Mutating a minibinder against a MIP18 family-like protein

Target, a MIP18 family-like domain-containing protein from Sphingobacteriaceae: MKIDLTKPEASDQLKAVQVLMLVMDPELGINIVDMGLIYDINLTDPSRIVVTMTLSSSYCPMGDSIVHGVEKTLQQQFPQRAIIIELVWDPIWTPDRISEEGKSLLERE

Starting binder, 86 residues: NSKSERRKELAKILAKILYSALNKKEGGVSEKLAEKIFEIAMEQQPSIFRLLMEIVEEVKSPEQVELLGNMLYDVVKPVLEKLKSQ

The predicted pose of the binder on its target:
């Protein structure tokens, strides 16, 4: 996921990333941003936030809980915006999408 | 190894940008205090600072440096407020 400094919403986009790090994947025990589940956060329209995201598989039993956590967390931070979740399966999620920080957290025992 | 050296370089650049932003927004912030704020904030949110380091690598203009400084200020402001209340 990339923040574009040429756009006026860059600061809000960073804030959205910060609060989404509070949403945890229950299987891996790391936040969904470090896991690489968030593909895009679009705040161009000031009335809404469109989150393009995926899950580790289409059969993830915790998927509804993760999506709800994204909606709730962003709604709390941006009460004036409608939160729209676009759940996608292409490109497919793989463990290669896990950030360096996420890999480091997984190595902690 | 070259990734570790690059990351240290990017962190130094971010710290300088933060120091400049703190002085614009707060006035009179010492270099030592700015370093303390940077270190505390980076330890609290290492993934955000990794993202900020990636952003600084893509900076191409003074306008983007100023925007990044404002973003950095917002990230560290809770740390600054906590230290001021002591």
């Amino acid at each position: 996921m990339k923040i574009d400094l040429t756009k006026p919403e860059a600061s809000d986009q960073l804030k959205a990333v910060q609060v989404l790090m509070l949403v945890m994947d229950p299987e891996l025990g790391i936040n969904i941003v470090d896991m690489g589940l968030i593909y895009d956060i679009n705040l161009t329209d000031p009335s809404r936030i469109v989150v393009t995201m995926t899950l580790s598989s289409s059969y993830c039993p915790m998927g509804d809980s993760i999506v709800h956590g994204v909606e709730k967390t962003l709604q709390q931070q941006f009460p004036q915006r409608a939160i729209i979740i676009e759940l996608v399966w292409d490109p497919i999620w793989t463990p290669d999408r896990i950030s360096e920080e996420g890999k480091s957290l997984l190595e902690r025992e | 190894n070259s990734k570790s050296e690059r990351r240290k370089e990017l962190a130094k650049i971010l710290a300088k940008i933060l120091y400049s932003a703190l002085n614009k927004k707060e006035g009179g912030v010492s270099e030592k205090l700015a370093e303390k704020i940077f270190e505390i904030a980076m330890e609290q949110q290492p993934s955000i600072f990794r993202l900020l380091m990636e952003i600084v690598e893509e900076v191409k203009s003074p306008e983007q440096v100023e925007l990044l400084g404002n973003m950095l200020y917002d990230v560290v402001k809770p740390v600054l407020e906590k230290l001021k209340s002591q």

The binder's third and fourth helices lay against the target's N-terminal loop (I3, L5) and the following helix (A10, S11, L14, Q18, M21). This largely nonpolar site was flanked by the target's acidic D34, E100 and E101. All structures and binding outcomes here were predicted computationally, and none was measured in an assay.

Step 1. The binder took I to T at position 48, in helix 3, and L to F at position 67, in helix 4. I48 had rested on target L14, Q18 and M21, and L67 on target L5. The pair yielded a looser predicted binder and was dropped. F67 added target A10, but T48 kept only Q18, so lost nonpolar packing may have contributed.

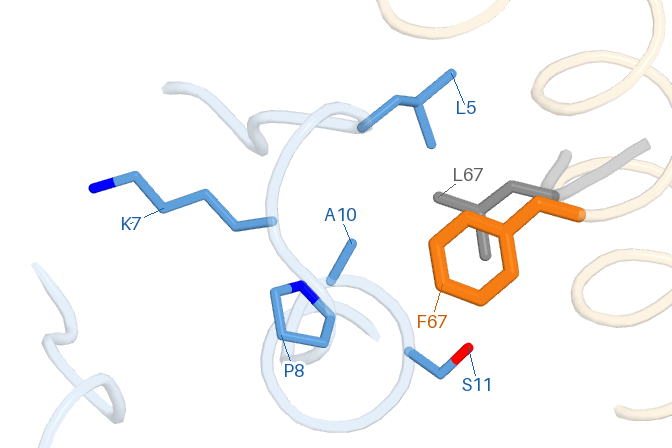
L to F at position 67 near target L5 and A10, with the old side chain gray, the new one orange and target residues blue. Only one of the repeated predictions is pictured each time, with dashes for its possible hydrogen bonds; the description keeps to bonds found in a majority of the models.

Step 2. L67, the contact with target L5, was changed alone to R. Predicted binding improved, and this became the current lead. R67 still lay against L5 and also hydrogen-bonded to the backbone of target L5 and K7. Its long chain probably preserved the packing while its tip satisfied exposed carbonyls.

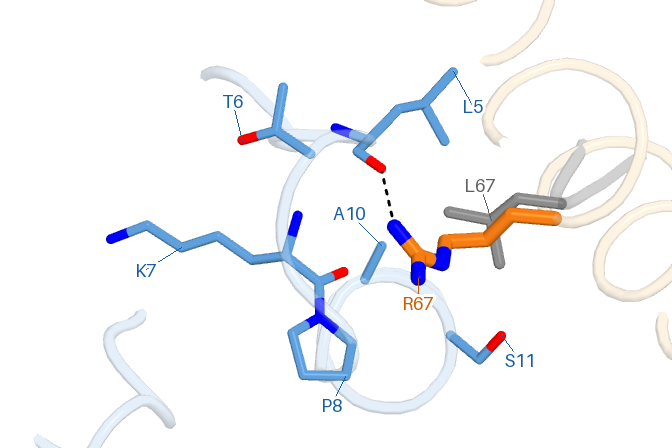
L to R at position 67 beside target L5 and K7.

Step 3. The mutations were R to D at position 7, P to F at 46 and L to A at 51. R7, in helix 1, had formed salt bridges with target E100 and E101, P46 had grazed E101, and L51 had covered target I3 and V17. Binding was predicted to be far poorer. F46 leaned on E101, but D7 and A51 made no lasting contact. Lost charge pairing and lost packing were both plausible causes.

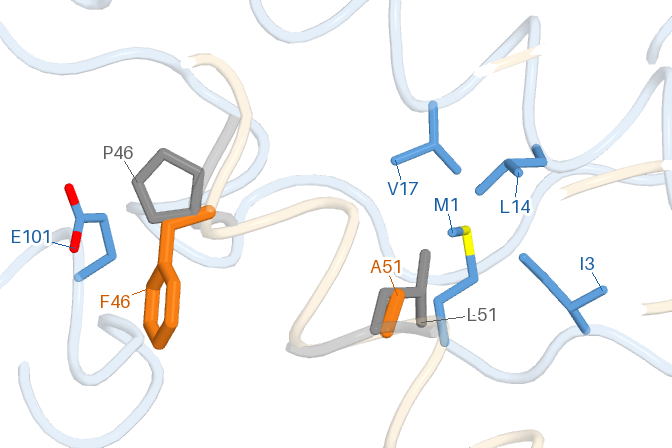
L to A at position 51 and P to F at 46, with target I3, V17 and E101.

Step 4. The binder took S to G at position 47, E to Q at 58 and V to T at 79. Only S47 had steadily touched the target, at M21 and E101 and through a hydrogen bond to D34. The set was binding-neutral in the prediction and was not kept. G47 made only faint contact and T79 none, while Q58 hydrogen-bonded to the backbone of target I3 and L5. Gains and losses may have cancelled.

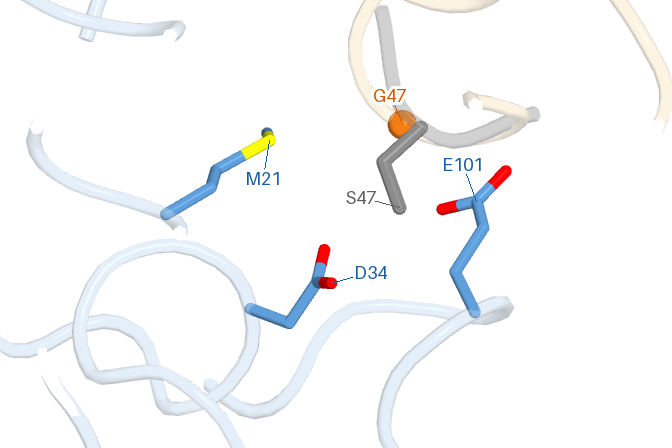
S to G at position 47 near target M21, D34 and E101.

Step 5. Y to A at position 19 removed a helix 1 ring with no stable target contact. It was expected to leave affinity intact, and the current lead stayed. A19 also sat outside the interface, which probably explained the indifference.

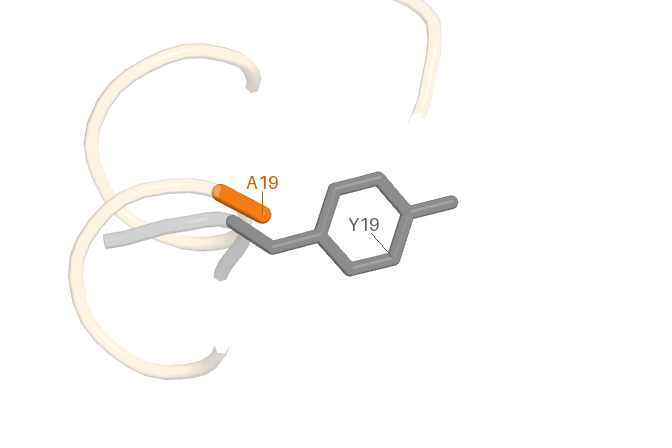
Y to A at position 19, with no target residue close enough to draw.

Step 6. I to R at position 48 came with L to F at 68. I48 had packed against target L14, Q18 and M21, while L68 had just reached target L5. The predicted effect was strongly negative, and the complex could not be modelled reliably. A charge on a nonpolar patch or crowding by F68 could have been responsible.

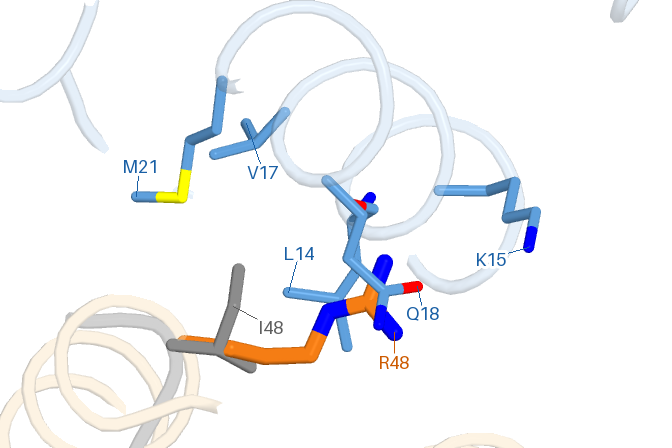
I to R at position 48, overlaid on the earlier design's pose, with target L14, Q18 and M21.

Step 7. Helix 3 took R to L at position 50, L to F at 51 and I to Y at 55. R50 had paired with target E101, L51 had touched target I3 and V17, and I55 target I3 and L5. This yielded a looser predicted binder. F51 added target L14 and M21, and Y55 bonded to the I3 backbone, but L50 could not keep the salt bridge. That loss or the bulk of Y55 may have outweighed the gains.

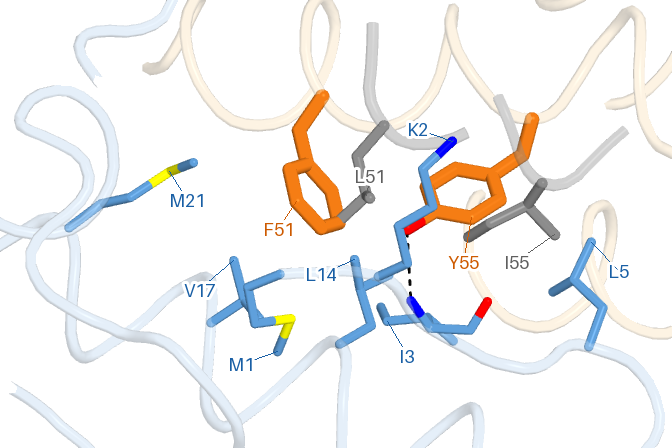
L to F at position 51 and I to Y at 55, with target I3, L5, L14, V17 and M21.

Step 8. E to Q at position 58 was tried alone, at a helix 3 residue lacking steady target contact. Predicted binding was essentially unchanged, so the mutation was not kept. Q58 only brushed target I3, without the backbone bonds of step 4, suggesting that they did not form readily.

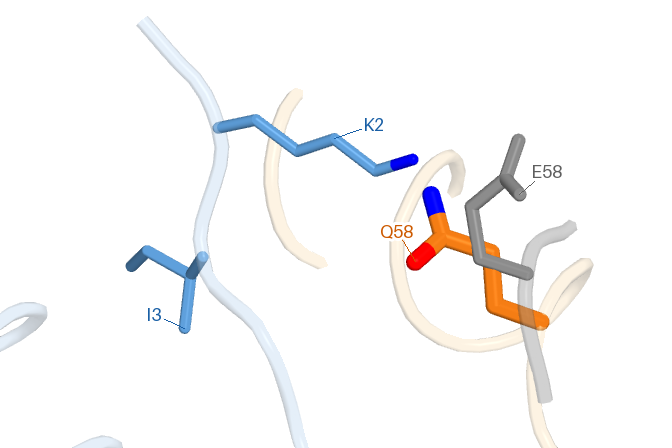
E to Q at position 58 near target K2 and I3.

Step 9. The mutations were I to F at position 48, on target L14, Q18 and M21, and V to F at 59, a loop residue skimming target L5. Binding was predicted to be poorer. F48 kept the same partners and F59 settled on L5, but binder S47, L51 and R67 lost packing against target E101, I3 and L5, respectively. The rings may have propped the surfaces apart.

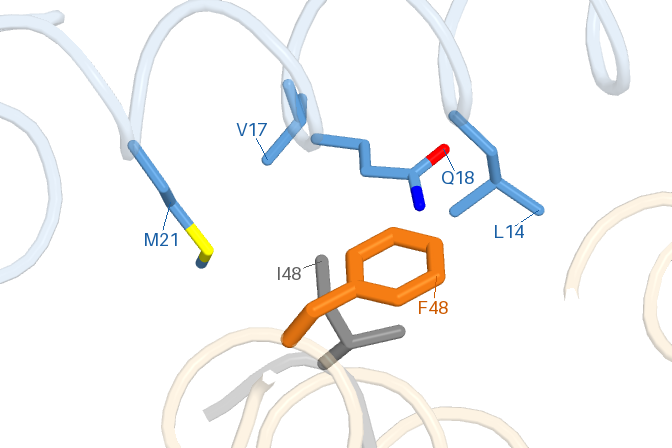
I to F at position 48 against target L14, Q18 and M21.

Step 10. L to I at position 51 and I to Y at 55 replaced residues that had shared target I3, with L51 also on target V17 and I55 on target L5. The pair disfavored binding in the prediction. Y55 retained its partners, but I51 made only glancing contacts. Branching near the backbone may have shortened its reach, though Y55 was again a suspect.

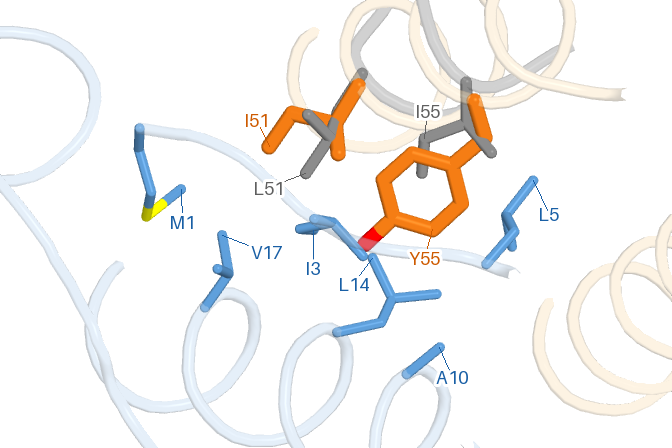
I to Y at position 55 and L to I at 51, with target I3, L5, L14 and V17.

Step 11. Helix 4 took Q to M at position 64 and M to Q at 71. Q64 had touched target L5, and M71 had spanned target L5, A10, S11 and L14. Affinity was expected to fall sharply, and no dependable binding arrangement emerged. An amide probably suited the nonpolar seat of M71 poorly, although it was not tested alone.

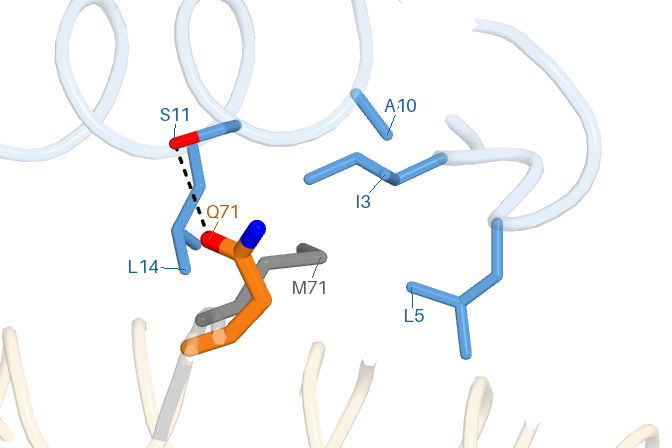
M to Q at position 71 among target L5, A10, S11 and L14.

Step 12. I to Y at position 55, on target I3 and L5, accompanied R to Y at 67, which had bonded to the backbone of target L5 and K7. The predicted effect was strongly negative, with the binder's placement uncertain. Tyrosine probably could not reproduce arginine's bonds, and both rings may have crowded L5.

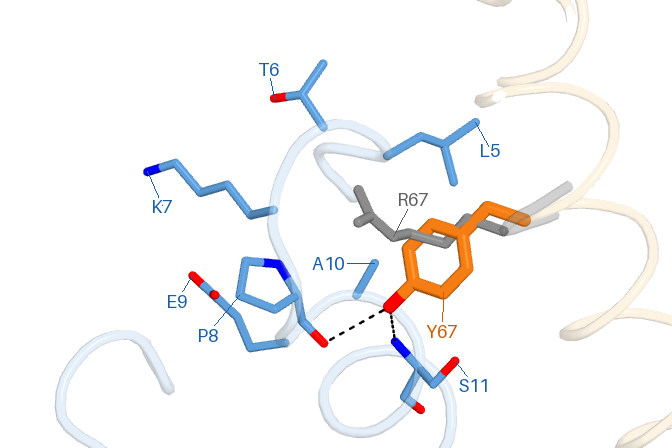
R to Y at position 67 beside target L5 and K7.

Step 13. R to Y at position 67 was paired with M to H at 71, replacing the contacts with the target's loop backbone and its A10, S11 and L14. This yielded a far looser predicted binder, with no trustworthy structure. Rigid rings may have fitted badly where flexible chains had lain, but their effects could not be separated.

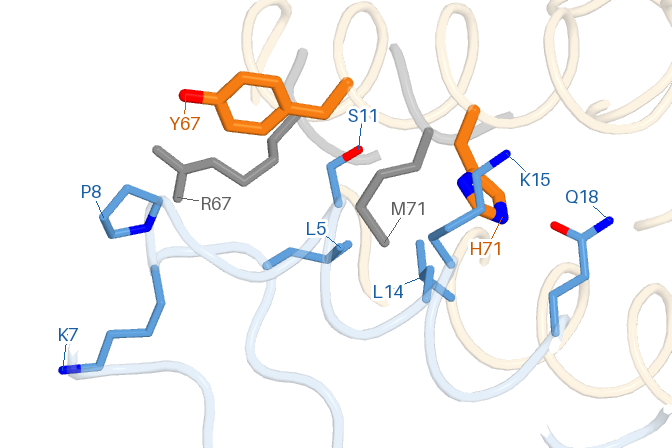
M to H at position 71 and R to Y at 67, with target L5, K7, S11 and L14.

Step 14. E to Q at position 58, previously without steady contact, came with Q to D at 64, which had touched target L5. Predicted binding improved, and the pair entered the current lead. Q58 hydrogen-bonded to the backbone of target I3 and L5, and both new residues packed against L5, although binder R7 lost its salt bridge to target E100. Since Q58 alone had been neutral, the gain seemed to need D64, perhaps in combination with it.

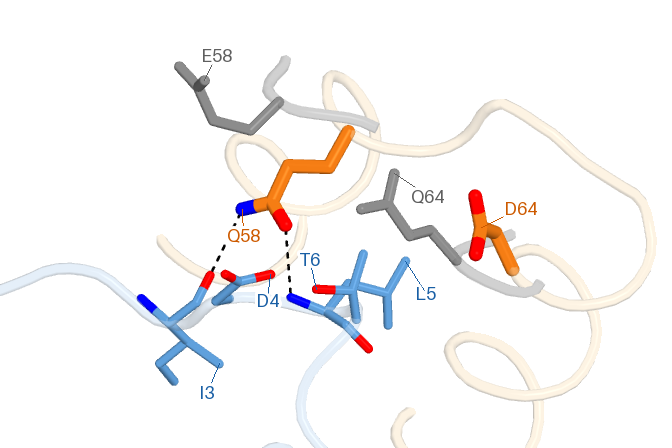
E to Q at position 58 and Q to D at 64, along target I3, D4 and L5.

Step 15. The binder took I to L at position 48 and L to Y at 51. I48 had covered target L14, V17, Q18 and M21, and L51 by then only V17. Binding was predicted to be better, and both were carried forward. L48 narrowed to L14 and Q18, while Y51 spread over target V17, M21 and V33, and binder R50 gained a salt bridge to target D34. Together they may have filled the surface more fully.

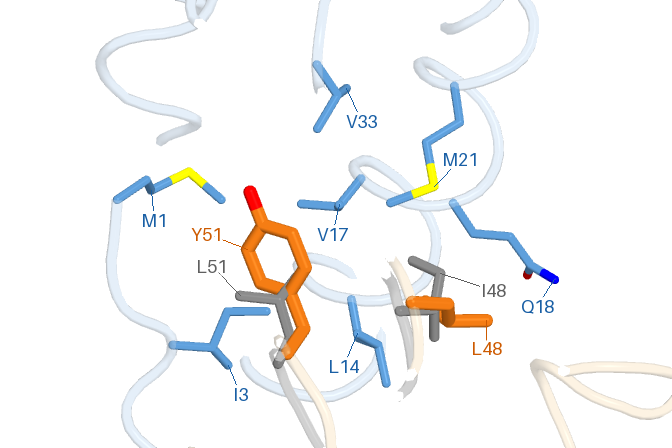
L to Y at position 51 and I to L at 48, with target L14, V17, Q18, M21 and V33.

Step 16. The mutations were E to N at position 39, S to G at 47 and I to L at 55. E39, in helix 2, had no steady contact, S47 had met target M21, D34 and E101, and I55 had rested on target I3, L5 and L14. The set favored binding in the prediction and joined the current lead. N39 stayed clear, G47 lost the hydrogen bond to D34, and L55 kept the same partners. Binder L48 traded target L14 for M21, and Y51 reached target I3. The contacts did not clearly explain the gain.

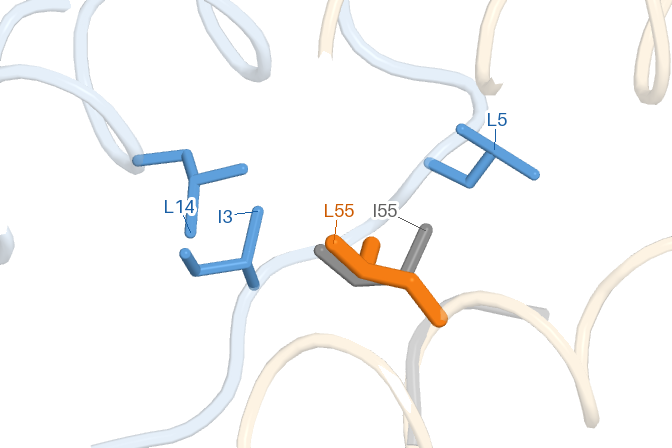
I to L at position 55 against target I3, L5 and L14.

Step 17. The binder took Q to V at position 45, P to G at 46 and E to D at 54. Q45, in a loop, had hydrogen-bonded to the side chain and backbone of target Q18. P46 had grazed target E101, and E54 target M1 and K2. Affinity was expected to drop, and the set was discarded. V45 packed against target M21 and D54 against K2, but the Q18 bonds were gone, and G46 may have loosened the start of helix 3.

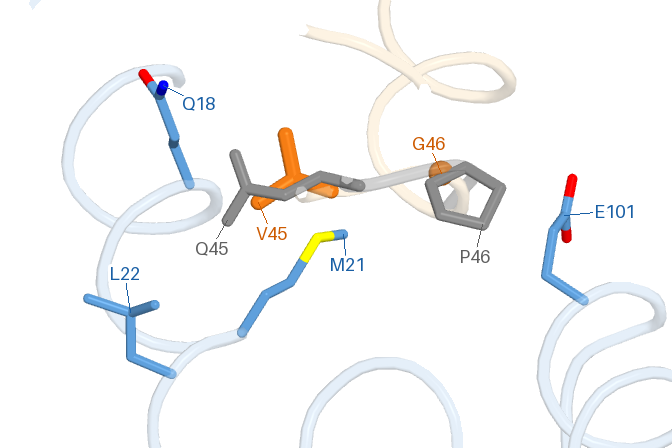
Q to V at position 45 and P to G at 46, with target Q18, M21 and E101.

The best design was that of step 16, which carried the mutations of steps 2, 14, 15 and 16. Its interface was modelled with confidence, and it was predicted to bind far better than the starting binder.

Final binder: NSKSERRKELAKILAKILYSALNKKEGGVSEKLAEKIFNIAMEQQPGLFRYLMELVEQVKSPEDVERLGNMLYDVVKPVLEKLKSQ

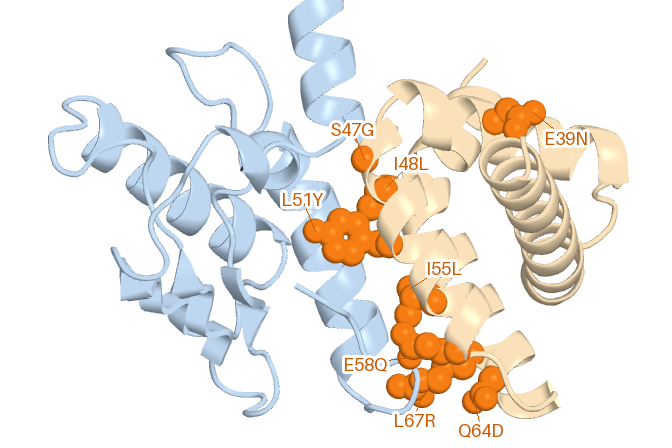
The final complex, with the target pale blue, the binder pale orange and side chains differing from the start as orange spheres.

The predictions favored a nonpolar center with hydrogen bonds around its edge. Binder L48, Y51, L55, M71 and V75 covered the target surface formed by I3, L5, A10, L14, V17, Q18, M21 and V33. Positions 48 and 55 suited medium aliphatic side chains, 71 a flexible nonpolar one, and 51 accepted tyrosine alongside L48. At the edge, the target's loop backbone favored long hydrogen-bond donors: R67, the only gain isolated to one mutation, and Q58 when accompanied by D64. Binder Q45 held target Q18, and the backbone at binder positions 74 and 75 bonded to target K15 and Q18.

The predictions disfavored designs with polar or aromatic residues at 48, polar residues at 71, tyrosine at 55, rings at 67, alanine or isoleucine at 51, or valine at 45. Each was tested only alongside other mutations, so these remained cautions rather than separately established effects.